Substitutions in a nanobody against a Paenibacillus helix-turn-helix protein

Target, a helix-turn-helix protein from Paenibacillus, or possibly one domain of it: MLPFTRSCPLLRLNLQERMQIETLLNSVISEMRDQPTGYSLRIRNLAIELLLFTARRMLNHQILPSEERSPIETKVTEVVRYINAHFGEPLPLDMISNHFYISKSYLSRVFKEITGFGYSEYVSITRIREAERLLRDTNWSIMQISEHCGFDNFSHFGKMFKKLTGLSP

Starting binder, a 118-residue nanobody: QVQLQESGGGLVQPGGSLRLSCAASGSTLSNAYVGWYRQVPGKERELVATIGSRGDPLFADSARGRFTISRGNAKNTVYLQMNNLKPEDTAVYYCWSKIRSTPQGRTWGQGTQVTVSS

A model of the two together, with the target as the first chain:
Amino acid sequence: MLPFTRSCPLLRLNLQERMQIETLLNSVISEMRDQPTGYSLRIRNLAIELLLFTARRMLNHQILPSEERSPIETKVTEVVRYINAHFGEPLPLDMISNHFYISKSYLSRVFKEITGFGYSEYVSITRIREAERLLRDTNWSIMQISEHCGFDNFSHFGKMFKKLTGLSP
Amino acid sequence: QVQLQESGGGLVQPGGSLRLSCAASGSTLSNAYVGWYRQVPGKERELVATIGSRGDPLFADSARGRFTISRGNAKNTVYLQMNNLKPEDTAVYYCWSKIRSTPQGRTWGQGTQVTVSS
Repeated sequence: MLPFTRSCPLLRLNLQERMQIETLLNSVISEMRDQPTGYSLRIRNLAIELLLFTARRMLNHQILPSEERSPIETKVTEVVRYINAHFGEPLPLDMISNHFYISKSYLSRVFKEITGFGYSEYVSITRIREAERLLRDTNWSIMQISEHCGFDNFSHFGKMFKKLTGLSP
Repeated sequence: QVQLQESGGGLVQPGGSLRLSCAASGSTLSNAYVGWYRQVPGKERELVATIGSRGDPLFADSARGRFTISRGNAKNTVYLQMNNLKPEDTAVYYCWSKIRSTPQGRTWGQGTQVTVSS
């Protein structure tokens, strides 16, 4: 459920729903950061909960239009779509903010407010999801996969992969 | 094996223009991400501009509005057009590329010197 496109509606959440999603996402982030005993299982359960929440919202919203999106939500959706299509290339925040005609500090803040993830964190998540696919679907070496996915440093790739999946690549 | 050759550097007066070229041998750049770094002695390297295989250019703050990046007709060359050059733009400019659909990592050029004298 990471990539968003113009053909895929962005979920519009009311305040209560935003609080629920933020709680789930913050719990995932906490488990990944602190890695308490059983964190891999906890993260899996939290991911299932998140999938159920989004699936239920998408089913209930298949009649509702996306016309309630604010201009800034539209802009962030475009940034997300761009990341999903271009994660294999360098995506420094200053270059992306220039491309979308928005200040770096403002984009950083609203990106987190709307997506629940920091900009760099979202880019890493997207890259790791593709790395998981390539590990399943190709016989490429782990180093080749990390470079293909846009990581400049293999040690950083290994740390991020373990942090985000709970497994070593 | 892909090799990259930069060209087009040189000495220019402030306000002038230069066009840097990054030419590939051994493979095409048609499916490549291509970018330019620059480095001033004693400072960290700075990513200046990139272009994806679909022609979506990105620019750093330092390049915004003054530089453009494009692909050449032959598909093996990427150009960095630098306009309204300032003394701060004096650096060694390095081209790099990465083929999108292969496991090969980034390939770097040797660099070309750009000097903007005031």

The site combined several target helices with the loop containing G88, E89 and P90. The binder's CDR2 lay against target Y82, M95 and H99, its CDR1 and framework covered the loop, and its CDR3 reached target W140, Q144, H148 and D152. Numbering is sequential along each chain and follows no antibody scheme.

All structures and effects on binding were computed, not measured. Each variant was made from, and compared with, the best design so far, called the template.

1. K98->N sharply lowered the binder's predicted affinity. This CDR3 lysine had hydrogen-bonded to the backbone of target G88, E147 and H148 and rested against H148. The variant could not be placed reliably, perhaps because asparagine is too short to bridge those segments.

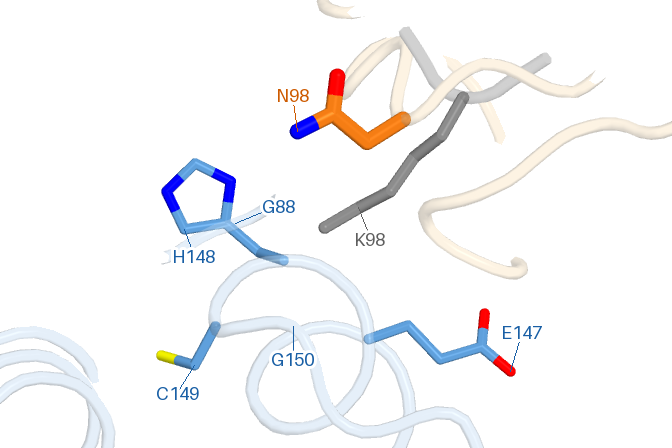
K98->N near target G88, E147 and H148, with the old side chain gray, the new one orange and target residues blue. In every panel, a dashed line is a polar contact in that particular model; a bond that most other predictions lack is treated as absent in the text.

2. With Y33->H, the binder was predicted to hold the target more loosely. The CDR1 tyrosine had lain against target G88 and E89, whereas the variant's binding position was uncertain. The smaller, more polar ring may have covered the loop less well.

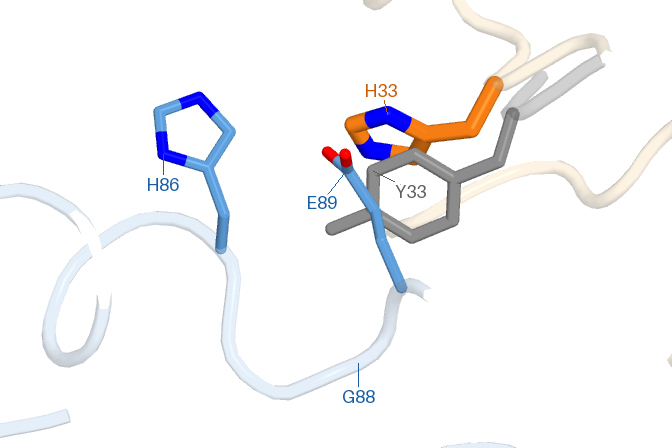
Y33->H near target H86, G88 and E89.

3. P103->L took computed binding down relative to the template. The CDR3 proline had nestled against target W140 and Q144, and no dependable complex emerged with leucine. Proline stiffens loops and sits well on aromatic rings, so either property may have been missed.

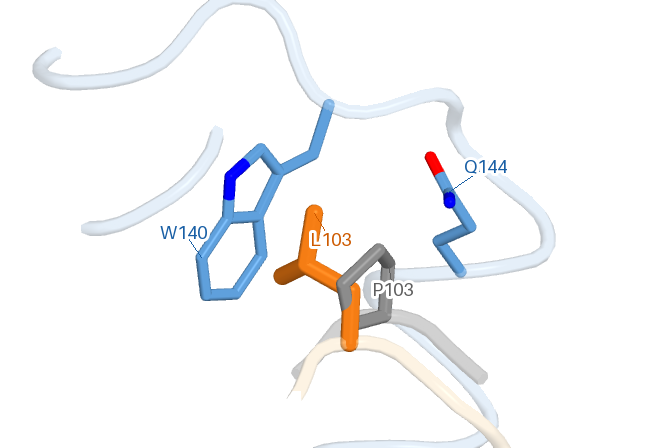
P103->L beside target W140 and Q144.

4. The consequence of L58->V was much worse predicted binding. This CDR2 leucine had fitted among target Y82, M95, I96 and H99. The variant had no well-defined placement, suggesting that the shorter valine could not fill this largely hydrophobic patch.

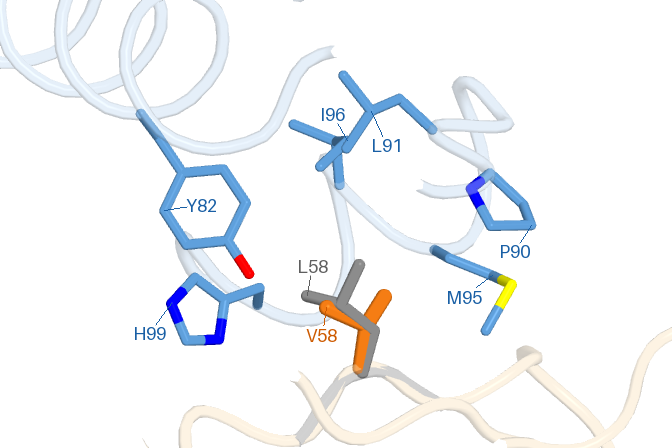
L58->V, with the variant laid onto the earlier design's pose, among target Y82, M95, I96 and H99.

5. F59->H left predicted affinity about unchanged, and the template was kept. Both residues at this CDR2 position hydrogen-bonded to target N98 through their backbone, which probably explains the tolerance.

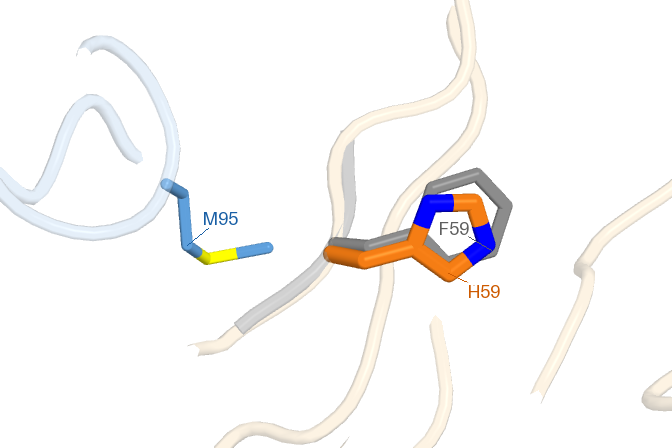
F59->H near target M95.

6. With F59->K, the binder was expected to bind much like the template. The backbone bond to target N98 persisted, and the charged side chain found no target partner. Phenylalanine was retained.

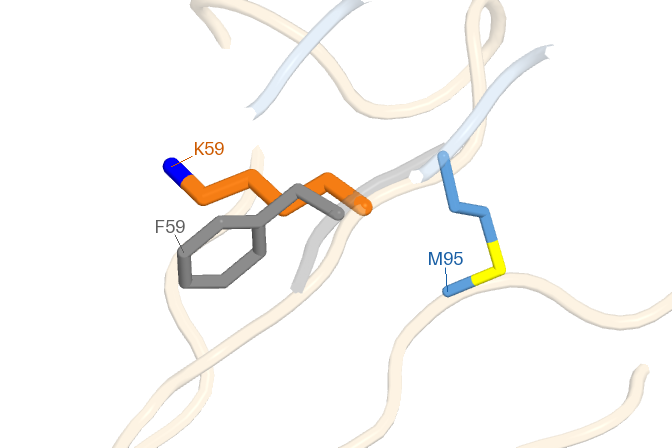
F59->K near target M95.

7. G52->V moved modelled binding down. This CDR2 glycine had only grazed target E89, and with valine the complex became uncertain. A branched, nonpolar side chain may have been a poor match for the space beside that carboxylate.

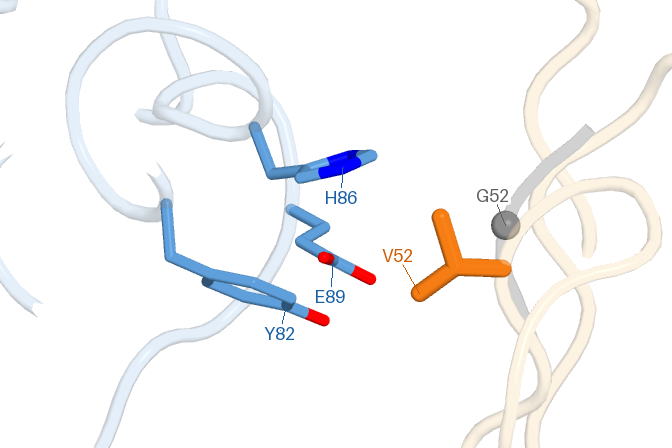
G52->V near target Y82, H86 and E89.

8. For L58->F, predicted binding worsened greatly. Leucine's fit against target Y82, M95, I96 and H99 gave way to no trustworthy arrangement. Since a smaller and a larger hydrophobic residue both fared badly, the patch appeared to select for shape.

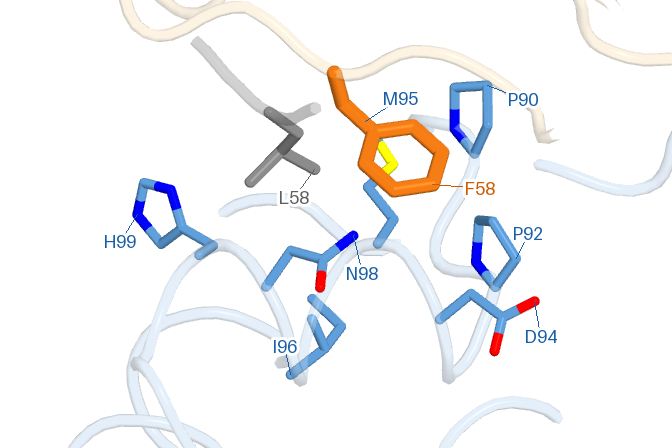
L58->F among target M95, I96 and H99.

9. T50->Y raised predicted affinity, and the variant became the template. The CDR2 threonine had scarcely reached target M95. Tyrosine lay against target E89, P90 and M95 and hydrogen-bonded to E89 and the L91 backbone, while binder A60 also met M95. A ring tipped with a hydroxyl seemed to suit this partly nonpolar, partly polar surface.

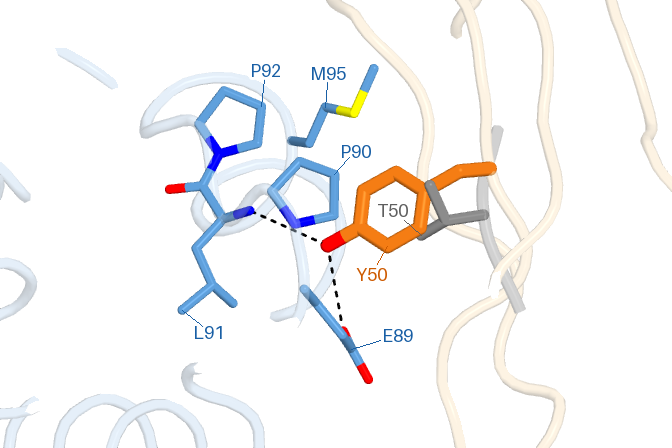
T50->Y with target E89, P90, L91 and M95.

10. With Y50->M, the binder was predicted to bind far more loosely than the new template. Methionine still touched target E89 and P90 but lost the hydrogen bonds, and neither it nor binder A60 lay against target M95. Flexible hydrophobic bulk apparently could not replace the ring and its hydroxyl.

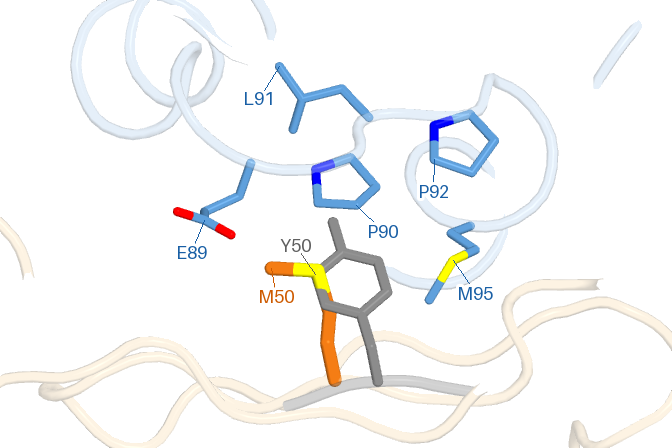
Y50->M with target E89, P90, L91 and M95.

11. S53->K left computed binding roughly flat and was not carried forward. The CDR2 serine had lacked a consistent target partner. Lysine hydrogen-bonded to the backbone of target A85, leaned on H86 and bonded to E89 through its own backbone. The cost of ordering a long side chain may have offset these gains.

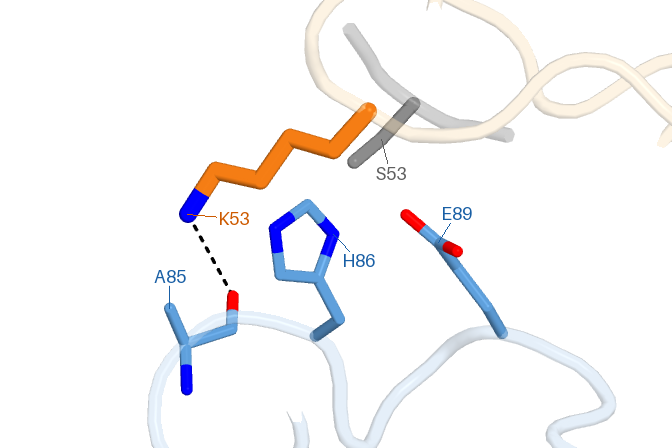
S53->K near target A85, H86 and E89.

12. After Q104->H, predicted binding held about level. The CDR3 glutamine had made no lasting contact, and histidine merely brushed target E147, as would fit a position at the edge of the interface. The template stayed as it was.

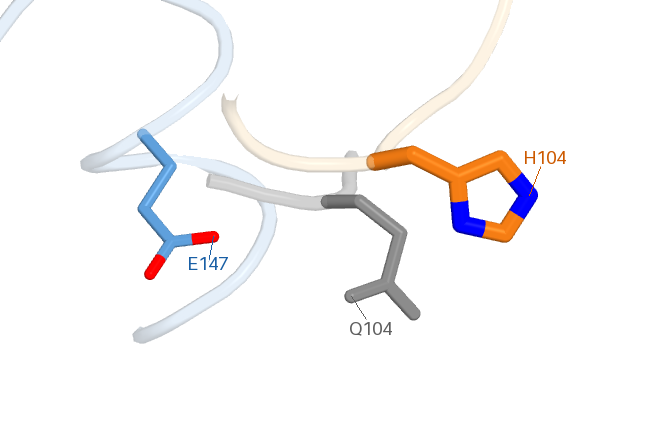
Q104->H near target E147.

13. R54->D increased predicted affinity and joined Y50 in the template. The CDR2 arginine had hydrogen-bonded to target H86, whereas aspartate rested against it. Binder Y50 gained a hydrogen bond to the target P90 backbone, and binder A60 lost its contact with target M95. A short acidic residue may be a better neighbor for histidine, although the contacts alone did not settle the cause.

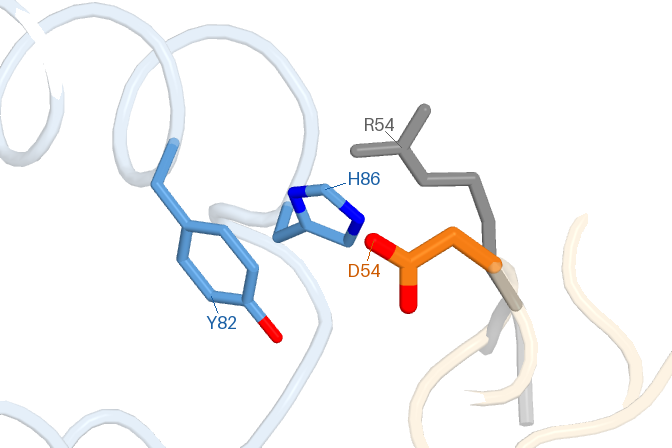
R54->D near target Y82 and H86.

14. With D56->Y, the binder was expected to hold the target less tightly. Aspartate and tyrosine at this CDR2 position both lay against target H99, so the contacts did not explain the loss.

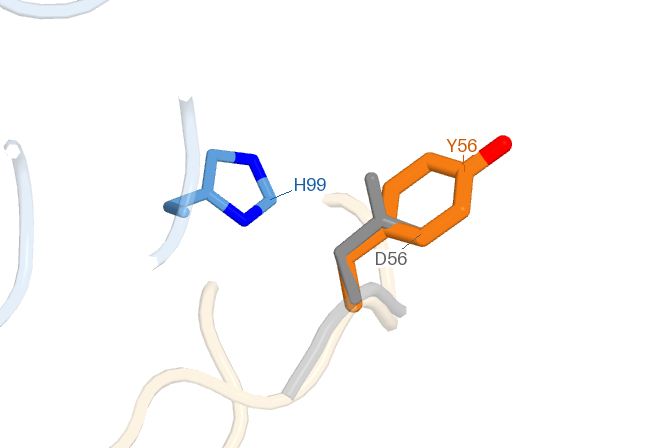
D56->Y beside target H99.

15. Y33->E brought predicted binding down from the template's level. Tyrosine's contacts with target G88 and E89 disappeared, and the binder sat differently, with the glutamate hydrogen-bonded to target S70. Repulsion from target E89 may have disfavored the earlier arrangement.

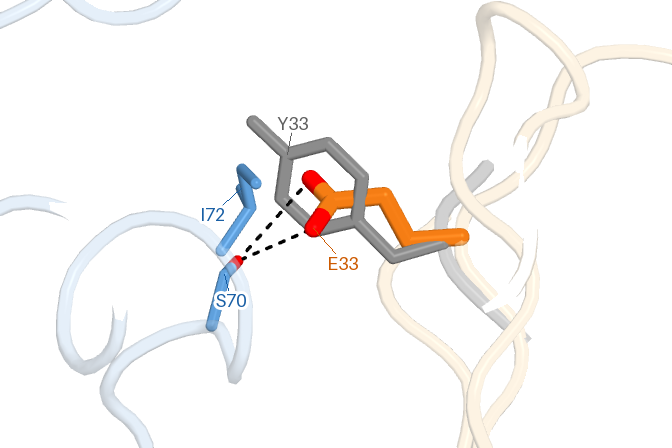
Y33->E, with the old binder laid onto the new pose, near target S70 and I72.

16. The consequence of F59->R was far worse computed binding. The backbone hydrogen bond to target N98 remained, leaving the drop unexplained. Histidine and lysine had been tolerated on an earlier template, so either arginine itself or its changed surroundings could have been responsible.

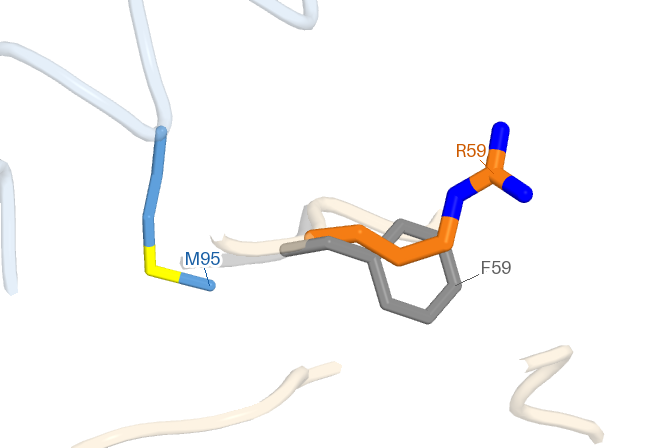
F59->R near target M95.

17. G52->N raised the binder's predicted affinity and entered the template. Where glycine had only skimmed target E89, asparagine hydrogen-bonded to target Y82. Binder R106 also settled against target D152, while binder Y50 lost its hydrogen bond to target E89. The contrast with valine suggested that a side chain here needed a polar group, though the two were tried on different templates.

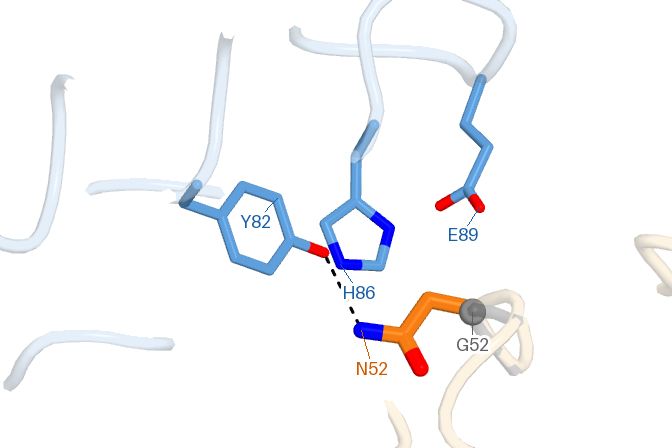
G52->N near target Y82, H86 and E89.

18. With Y33->L, the binder was predicted to bind about as well as the template, which kept its tyrosine. Leucine maintained the contact with target E89 but not with G88. Given the losses with histidine and glutamate, nonpolar bulk seemed to matter more here than an aromatic ring.

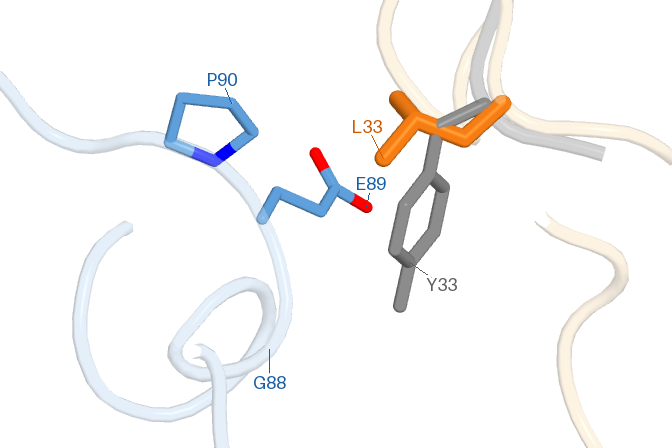
Y33->L near target G88, E89 and P90.

The best design carried T50->Y + G52->N + R54->D, all in CDR2, and was predicted to bind far better than the starting nanobody, with a confidently modelled interface.

Its sequence was: QVQLQESGGGLVQPGGSLRLSCAASGSTLSNAYVGWYRQVPGKERELVAYINSDGDPLFADSARGRFTISRGNAKNTVYLQMNNLKPEDTAVYYCWSKIRSTPQGRTWGQGTQVTVSS

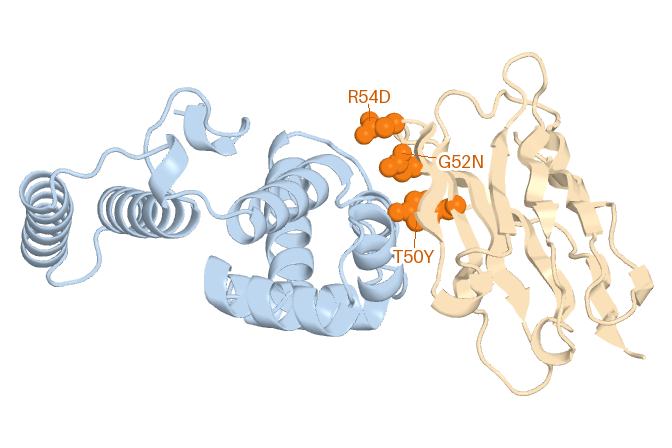
The whole final complex, with the target pale blue, the binder pale orange and the side chains of T50->Y + G52->N + R54->D as orange spheres.

Against this target, the predictions favored closely fitted nonpolar groups bordered by short polar side chains. In CDR2, that meant tyrosine at binder position 50, over target P90 and M95 and hydrogen-bonded to the P90 backbone, and leucine at 58, against target M95 and H99. Beside them, binder N52 and D54 hydrogen-bonded to target Y82 and H86, respectively, in the final model.

Elsewhere, the predictions favored tyrosine or leucine at binder position 33 against target E89, a long lysine at 98 reaching the target E147 backbone, and proline at 103 against target W140 and Q144. Binder L47 and W96 covered target P90, binder D61 and R64 bonded to target N98, and binder R106 formed a salt bridge with target D152, but none of these was varied.

The substitutions most strongly disfavored were a smaller or larger hydrophobic residue at binder position 58, asparagine at 98, methionine at 50 and arginine at 59. The predictions also argued against histidine or glutamate at 33, valine at 52, tyrosine at 56 and leucine at 103. Added contacts at 53 and 104 brought no clear predicted gain, suggesting that the fit of a side chain mattered more than simply reaching the target.